# Redesigning an antibody Fv against an Actinomycetes thioredoxin family protein

The starting design was an antibody Fv that sat across a helix and several neighbouring loops of its target, a thioredoxin family protein from Actinomycetes. All structures and binding effects described here were predicted by computation, not measured in a laboratory.

Target sequence: MDIELLYFDGCPNWQIARDQIAEALAATGNAGTPIVLRAIDTQDEAEREAFPGSPTIRIDRVDAFGPTTGVGLTCRVYHTANGPAGAPTVPDLVEALRQAELRRH

Starting design: VH: EVQLQQSGPELVKPGASVKISCKASGYTFTDSIINWVKQSHGKNLEWIGLIFPRYNFIRYNQKFKGKATLTVDKSSRTAYMELLSLTSEDSAVYYCARQDYGELYSDVWGAGTTVTVSS VL: DIQMTQTTSSLSASLGDRVTISCRASQDIFELLHWYQQKPDGTVNLLIFYASNLHSGVPSRFSGSGSGTDYSLTISNLEQEDIATYFCQQAYQMPQTFGGGTKLEIK

Here is the predicted structure of the unmutated complex.
């Protein structure tokens, strides 16, 4: 299982997302799985990655919360059970990890 | 109740520096971002920068790099902004504002600190 | 930087009126748009976040709408306490930027 966190430093919620991914990995029996950090520093990088904003989380190279809109050095809105927010929730990440495990089997 | 208490008005001379405080209460200080905003002539709002105490993370608007320095004292739950090499263009009201954990907006604002740079 | 334009700098209306304040972004901001109220004493309150979500404790006569580049704040049944300057702000791209403000006065 490959976990990537794509981020833009101008949107600080990526640091919250990193902690949330670690907690979700522990909750699914995947503690210690590496989280690969990928900084997106330029507009050209954002376009090459189809980066929809920070934070973006890819599990096995697939955006865990797609489909997406927009590309750029921008902040991303997540639609959670508690309304819109600047990062996903731990329960959302747990579900995303479980869906990825089901796809591997 | 979430509150941000800012230090009082400052009258300073050109070339000096000033340090404005923003004391937080009613929430876990390290879990929220403090934004700083300049208001010129009672009108124009400009974002200066942010500090995220939990992660020791600071970002500035490019226009304010070298002018403003953001710090926190976690033990006193206080954020600070220092303005350097003051000119009349720095005369303004300065606000601190809380951006809660995982959000992209400022939900609580301080009352503002008036800085007057006299010639 | 993303420019935020509030073309109406001041607006005069009567108690009970319905008022709409406009805000336009220089590019799509994907509803990452907030509205703030600044009272005459300088007090700043969040009204609307993410274009259309009413902040806790804000009267229901306030509403926000829009998408893409065009956003608006609507105040129905205008009250005396609504005398203020209203600012839009985008948080889509750094640096965060504000509109020039719309000052609302009661006739």
């Amino acid at each position: 299982m490959d976990i990537e966190l794509l981020y833009f430093d101008g949107c600080p919620n990526w640091q919250i997302a990193r902690d949330q991914i670690a907690e979700a990995l522990a909750a699914t029996g995947n503690a210690g799985t590496p989280i690969v950090l990928r900084a997106i520093d330029t507009q050209d990088e954002a376009e090459r990655e189809a980066f929809p904003g920070s934070p973006t989380i890819r599990i096995d190279r697939v955006d865990a919360f797609g489909p997406t809109t927009g590309v750029g050095l921008t902040c991303r809105v997540y639609h959670t059970a508690n309304g819109p927010a600047g990062a996903p929730t731990v329960p959302d990440l747990v579900e995303a990890l479980r869906q990825a495990e089901l796809r591997r089997h | 109740e979430v509150q941000l208490q800012q230090s009082g008005p400052e009258l300073v001379k050109p070339g000096a520096s000033v340090k404005i405080s923003c004391k937080a209460s009613g929430y876990t200080f390290t879990d929220s971002i403090i934004n700083w905003v300049k208001q010129s002539h009672g009108k124009n709002l400009e974002w200066i920068g942010l500090i995220f105490p939990r992660y020791n993370f600071i970002r500035y608007n490019q226009k304010f790099k070298g002018k403003a320095t953001l710090t926190v004292d976690k033990s006193s739950r206080t954020a600070y902004m220092e303005l350097l090499s003051l000119t009349s263009e720095d005369s303004a009201v300065y606000y601190c504002a809380r951006q809660d954990y995982g959000e992209l907006y400022s939900d609580v604002w301080g009352a503002g600190t008036t800085v007057t740079v006299s010639s | 930087d993303i420019q935020m334009t509030q073309t109406t700098s001041s607006l005069s209306a009567s108690l009970g009126d319905r008022v709409t304040i406009s805000c336009r972004a220089s590019q799509d901001i994907f509803e990452l748009l907030h509205w703030y109220q600044q009272k005459p004493d300088g007090t700043v309150n969040l009204l609307i976040f993410y274009a259309s979500n009413l902040h806790s404790g804000v009267p229901s006569r306030f509403s926000g709408s829009g998408s893409g580049t065009d956003y608006s704040l609507t105040i129905s049944n205008l009250e005396q306490e609504d005398i203020a300057t209203y600012f839009c702000q985008q948080a889509y791209q750094m640096p965060q930027t504000f509109g020039g403000g719309t000052k609302l006065e009661i006739k």

Numbering runs sequentially along each chain. Binder residues carry a VH or VL label, and unlabelled residues belong to the target.

VH covered the helix. VH Ile33, Leu50 and Phe57 gathered around target Pro12, while VH Phe52, Tyr55 and Tyr101 met target Ile16. VH Arg54 and Arg59 formed salt bridges with target Asp19 and Asp9, respectively. VL lay over the loops, where VL Tyr92 made a backbone hydrogen bond with Cys75, and VL Leu32 and Tyr50 rested against target Val77.

## Step 1: VH S32A, VH E103Q, VL A91T

These mutations ranked better than the starting design and were carried forward. VH Gln103 kept the glutamate's backbone hydrogen bond to Asn13, added a hydrogen bond to the Pro84 backbone and packed against Ala85. An amide can donate to a carbonyl where a carboxylate cannot, which may explain the gain, although the mutation was not tested alone. VH Ala32 made no steady contact, VL Thr91 only grazed Cys75, and VL Asn53 loosened from Pro84.

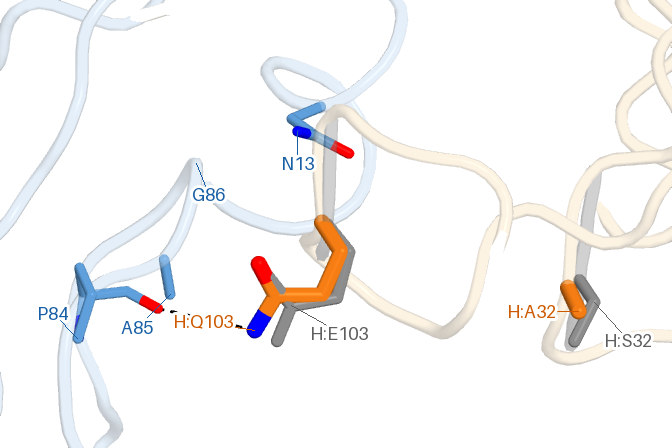
VH E103Q and S32A with target Asn13, Pro84, Ala85 and Gly86, with old side chains in gray, new ones in orange and target residues in blue. In every panel, a dashed line is a polar contact in that particular model; the text follows the consensus of the predictions, so the two can differ.

## Step 2: VH Y101E, VL N53Y, VL Q93M

This set was predicted to weaken binding relative to the running best. VL Tyr53 and Met93 turned glancing contacts into packing against target Pro84 and Thr74, respectively. VH Glu101 still met Ile16, but placing a charge where an aromatic ring had covered this nonpolar side chain may have outweighed those additions.

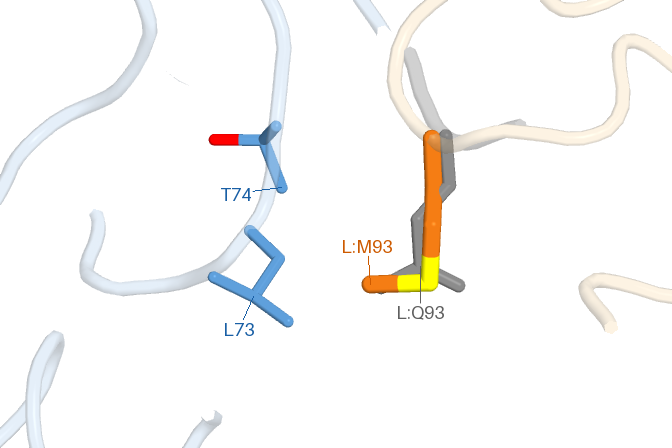
VL Q93M beside target Leu73 and Thr74.

## Step 3: VH F52L, VH F57W, VH L104F

The variant ranked far worse. The original side chains had covered much of the site: VH Phe52 on Ile16, VH Phe57 on Asp9, Pro12 and Gln15, and VH Leu104 on Cys75 and Gly86. The mutant could not be placed reliably on the target, so its contacts offered no explanation.

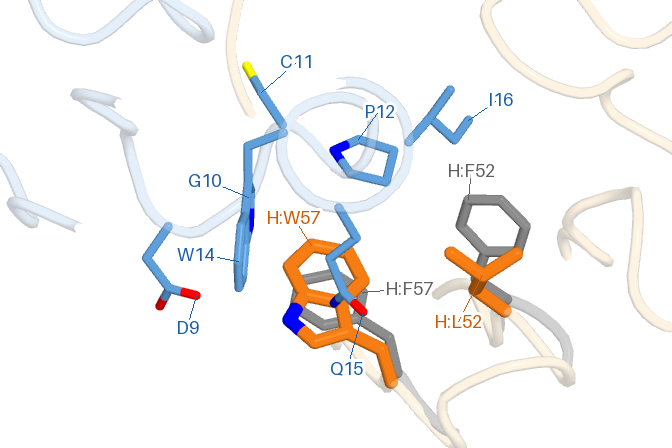
VH F57W and F52L near target Asp9, Pro12, Gln15 and Ile16.

## Step 4: VH R54K, VL L32I, VL Q93M

Together these were expected to enhance affinity, and they joined the running best. The contacts did not show why. VH Arg54 by now only brushed Asp19, as did its lysine replacement. VL Ile32 kept the leucine's contact with Val77 but gave up Cys75, and VL Met93 stayed at the fringe of Leu73 and Thr74.

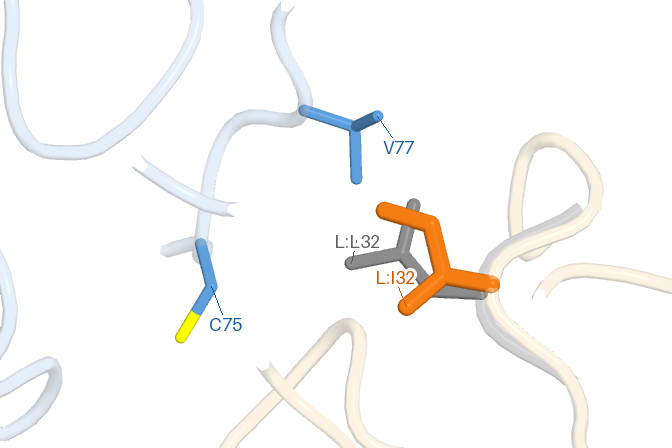
VL L32I with target Cys75 and Val77.

## Step 5: VH Y55T, VH L104S, VL Y50F

Binding was predicted to weaken greatly, and no dependable model of the complex emerged. VH Tyr55 had lain along Gln15, Ile16 and Asp19, hydrogen bonding to the Gln15 backbone and to Asp19. Small polar residues there and at VH 104 plausibly removed too much packing surface. VL Tyr50, previously against Val77, Pro84 and Ala85, lost only its hydroxyl.

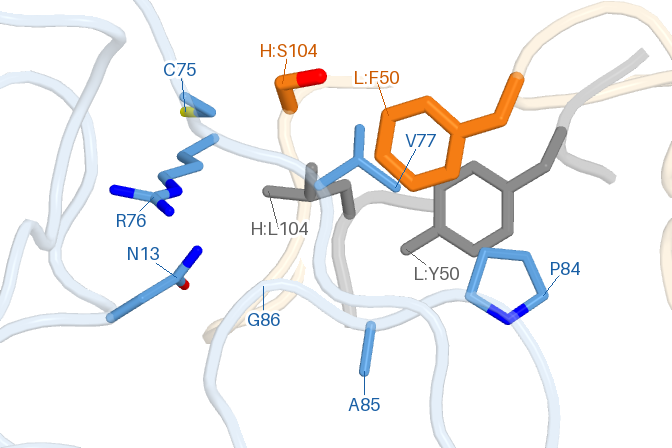
VL Y50F and VH L104S near target Cys75, Val77, Pro84 and Gly86.

## Step 6: VH I33P, VH F57I, VL M94I

This combination ranked worse than the running best. Each position shed a contact: VH Pro33 with Pro12, VH Ile57 with Asp9, and VL Ile94 with Phe8. VH Tyr55 also lost its hydrogen bond to Gln15, and packing on Ala85 and Gly86 thinned. Gains elsewhere, including a salt bridge from VH Lys54 to Asp19, apparently did not compensate.

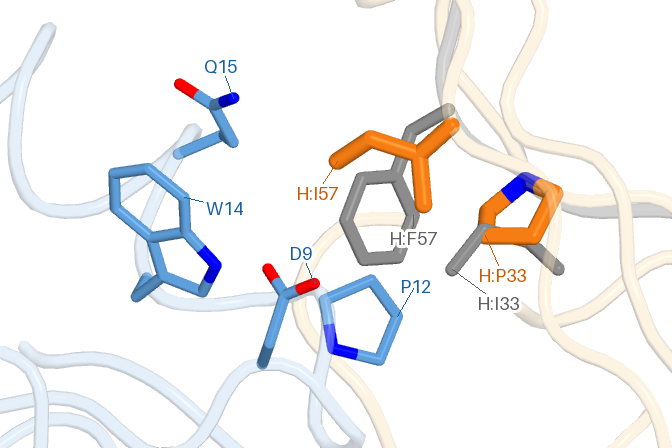
VH F57I and I33P with target Asp9, Pro12 and Gln15.

## Step 7: VH L104I, VL F30Y, VL Y50F

These mutations were expected to reduce affinity. Where VH Leu104 had packed against Cys75 and Gly86, isoleucine only skimmed the surface, perhaps because branching nearer the backbone fitted poorly. VL Tyr30 retained the contacts with Thr69 and Gly70. VL Phe50 held Val77 and Pro84 but released Ala85.

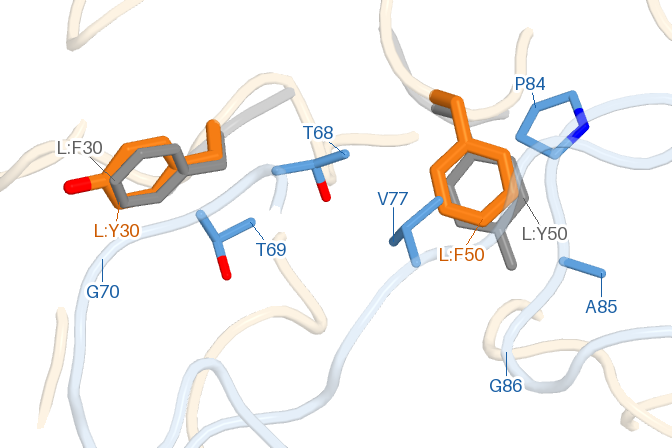
VL Y50F and F30Y near target Thr69, Gly70, Val77 and Pro84.

## Step 8: VH Y55L, VH F57D, VH R59S

The resulting design ranked far worse. VH Leu55 reached only Gln15 and lacked the tyrosine's hydrogen bonds. VH Ser59 lost the salt bridge and hydrogen bond to Asp9. VH Asp57 hydrogen bonded to Gln15 but brought a negative charge close to Asp9, so repulsion probably compounded the lost helix packing.

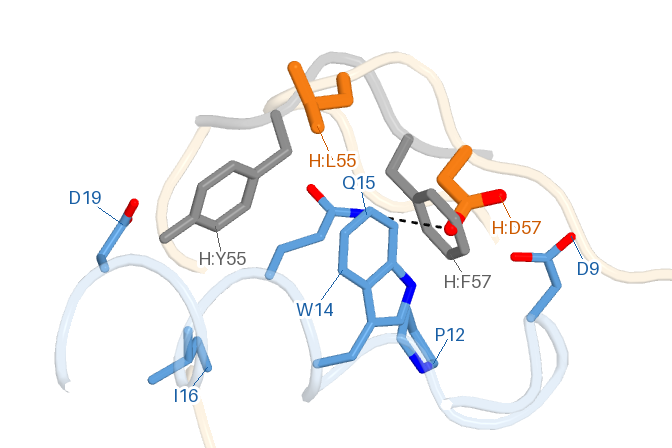
VH F57D and Y55L with target Asp9, Gln15, Ile16 and Asp19.

## Step 9: VH F52Y, VH L104I, VL T91R

A large reduction in affinity was expected here. VH Tyr52 preserved the contact with Ile16, but VH Tyr55 came away from that residue. VH Ile104 again failed to reproduce the leucine's packing. VL Arg91 touched Cys75 as faintly as threonine had, adding bulk and charge with no evident partner on the target.

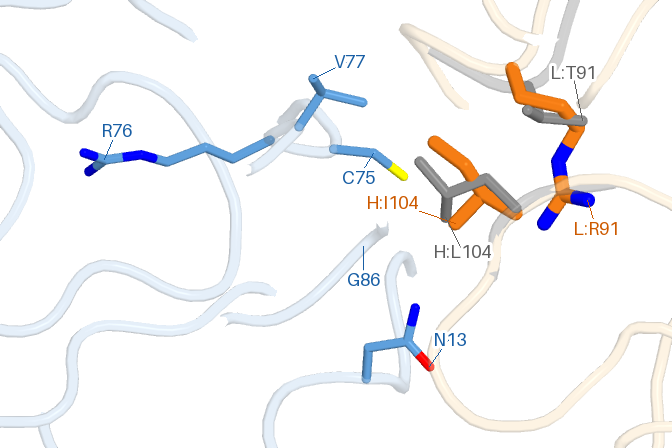
VH L104I and VL T91R near target Asn13, Cys75 and Gly86.

## Step 10: VH Y101E, VH S106F, VL I32V

The three were predicted to weaken binding, although the contacts were essentially unchanged. VL Val32 stayed on Val77, VH 106 remained out of steady contact, and VH Glu101 lay against Ile16. As in step 2, a carboxylate beside that hydrophobic side chain was a possible cost.

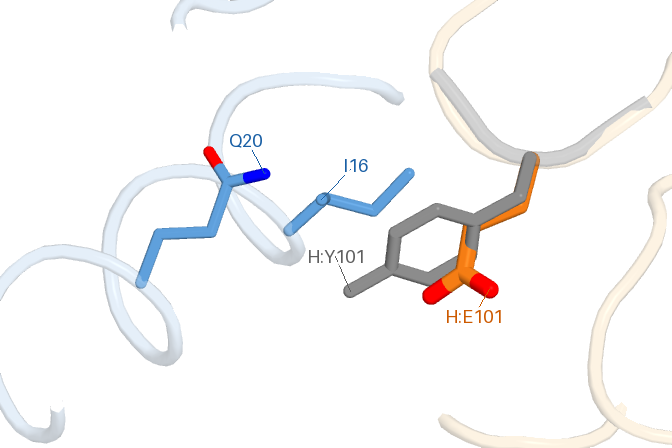
VH Y101E beside target Ile16 and Gln20.

## Step 11: VH Y101F, VL I32R, VL Y92N

Against the running best, this set ranked far worse. VL Asn92 traded packing on Thr74 and the backbone bond with Cys75 for a hydrogen bond to Thr74. VL Arg32 kept Val77 and bonded to the Cys75 backbone, while VH Phe101 stayed on Ile16. Other VH contacts with Pro12, Asn13 and Gly86 were lost, suggesting a wider shift in the fit.

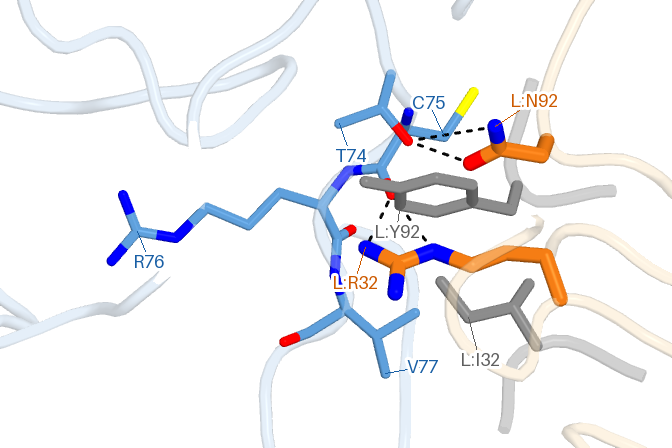
VL Y92N and I32R with target Thr74, Cys75, Arg76 and Val77.

## Step 12: VH I33W, VH F52G, VH Y55H

These substitutions were expected to reduce affinity sharply. VH Trp33 still met Pro12, but VH Gly52 had no side chain to offer Ile16, and VH His55 kept only the packing on Gln15. Uncovering Ile16 was a likely cause, and a salt bridge between VH Lys54 and Asp19 did not rescue the design.

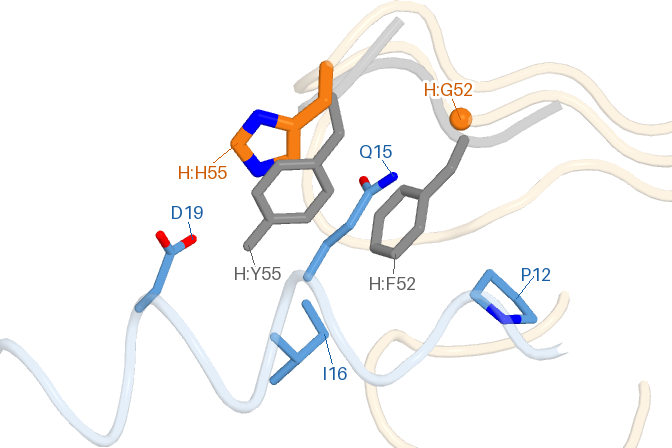
VH Y55H and F52G near target Pro12, Gln15, Ile16 and Asp19.

## Step 13: VH I33V, VH Y101W, VH L104W

Much weaker binding was predicted. VH Val33 withdrew to the edge of Pro12, and VH Trp101 remained on Ile16. VH Trp104 extended the leucine's contacts to Cys11, Pro12 and Asn13 and hydrogen bonded to the Arg76 backbone. These richer contacts did not explain the result, though the large rings may have crowded the interface.

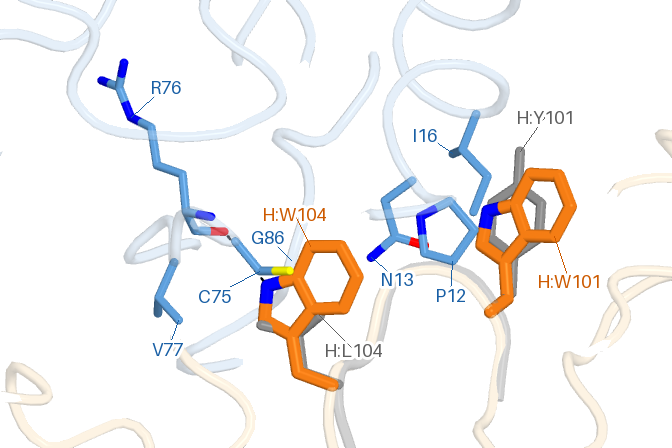
VH L104W and Y101W with target Pro12, Asn13, Ile16, Cys75 and Arg76.

## Step 14: VH F57T, VH R59N, VL N53Y

This trio was predicted to strengthen binding and became part of the running best. VH Thr57 replaced aromatic packing with a hydrogen bond to Gln15, as aspartate had in step 8, but without a charge to repel Asp9. VH Asn59 gave up the salt bridge, which was evidently dispensable in this setting, and VH Phe52 now reached Pro12. VL Tyr53 settled against Pro84, a commonly favorable pairing of aromatic ring and proline, while VL Tyr50 left Ala85. No single mutation could be credited.

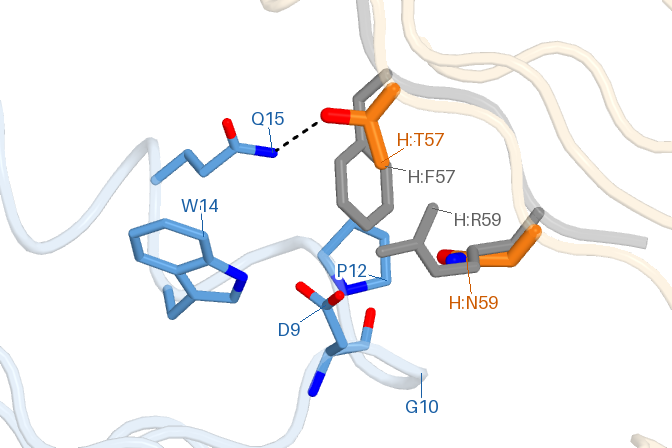
VH F57T and R59N near target Asp9, Gly10, Pro12 and Gln15.

## Step 15: VL Y92Q, VL M93F, VL M94Y

The altered loop ranked far worse than the new running best. VL Gln92 preserved the contacts with Thr74 and Cys75, and VL Phe93 closed in on Thr74. VL Tyr94 kept Gly10 but exchanged Phe8 for Cys11 and Cys75. VH Phe52 lost Pro12 and VL Phe30 lost Thr69, hinting that the bulkier loop displaced the Fv, although the contacts did not clearly account for so large a drop.

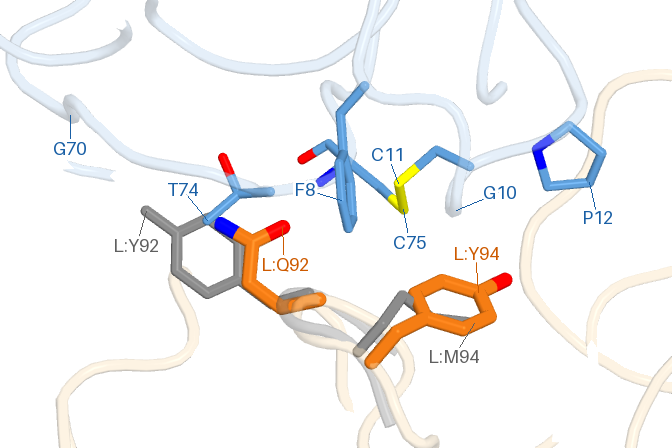
VL M94Y and Y92Q with target Phe8, Gly10, Thr74 and Cys75.

## Step 16: VH Y55F, VH Y101H, VL Y50F

The design ranked about the same, so the running best was retained. VH Phe55 lost the tyrosine's hydrogen bonds yet still covered Gln15, Ile16 and Asp19, suggesting that the ring mattered more than the hydroxyl. VH His101 stayed on Ile16, and VL Phe50 added Ala85 to the existing contacts with Val77 and Pro84.

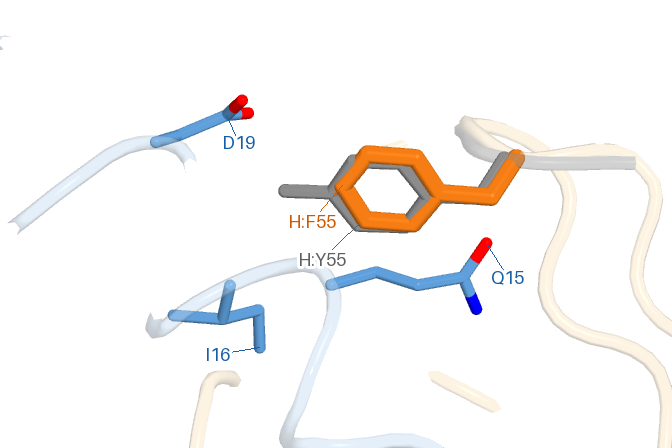
VH Y55F beside target Gln15, Ile16 and Asp19.

## The best design and what the target favored

The best design came from step 14 and ranked far better than the start, with a confidently predicted interface. It carried VH S32A, R54K, F57T, R59N and E103Q, plus VL L32I, N53Y, A91T and Q93M.

Final design: VH: EVQLQQSGPELVKPGASVKISCKASGYTFTDAIINWVKQSHGKNLEWIGLIFPKYNTINYNQKFKGKATLTVDKSSRTAYMELLSLTSEDSAVYYCARQDYGQLYSDVWGAGTTVTVSS VL: DIQMTQTTSSLSASLGDRVTISCRASQDIFEILHWYQQKPDGTVNLLIFYASYLHSGVPSRFSGSGSGTDYSLTISNLEQEDIATYFCQQTYMMPQTFGGGTKLEIK

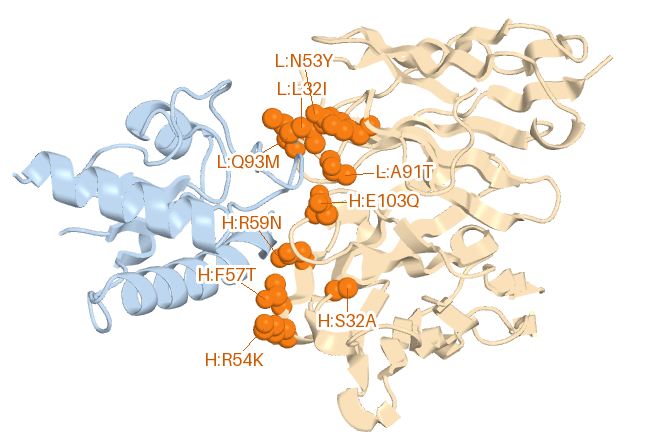
The whole final complex, with the target in pale blue, the binder in pale orange and side chains that differ from the start as orange spheres.

Because mutations always came in groups, preferences at single positions remained inferences. On the helix, the predictions favored aromatic cover for Pro12, Gln15 and Ile16: phenylalanine at VH 52, tyrosine or phenylalanine at VH 55, and tyrosine or histidine at VH 101. Neutral polar residues suited VH 57 and 59, and salt bridges to Asp9 or Asp19 appeared unnecessary.

On the loops, they favored glutamine at VH 103 to bond with the Pro84 backbone, and leucine at VH 104 against Cys75, where every replacement belonged to a poorer design. Val77 and Pro84 were best covered by isoleucine at VL 32 and aromatic rings at VL 50 and 53. VL Tyr92 suited Thr74 and Cys75, and the flexible VL Met94 reached Phe8.

The predictions argued against acidic side chains beside Ile16 or Asp9, arginine near Cys75, small residues at VH 52 or 55, and extra bulk at VH 104 or VL 94.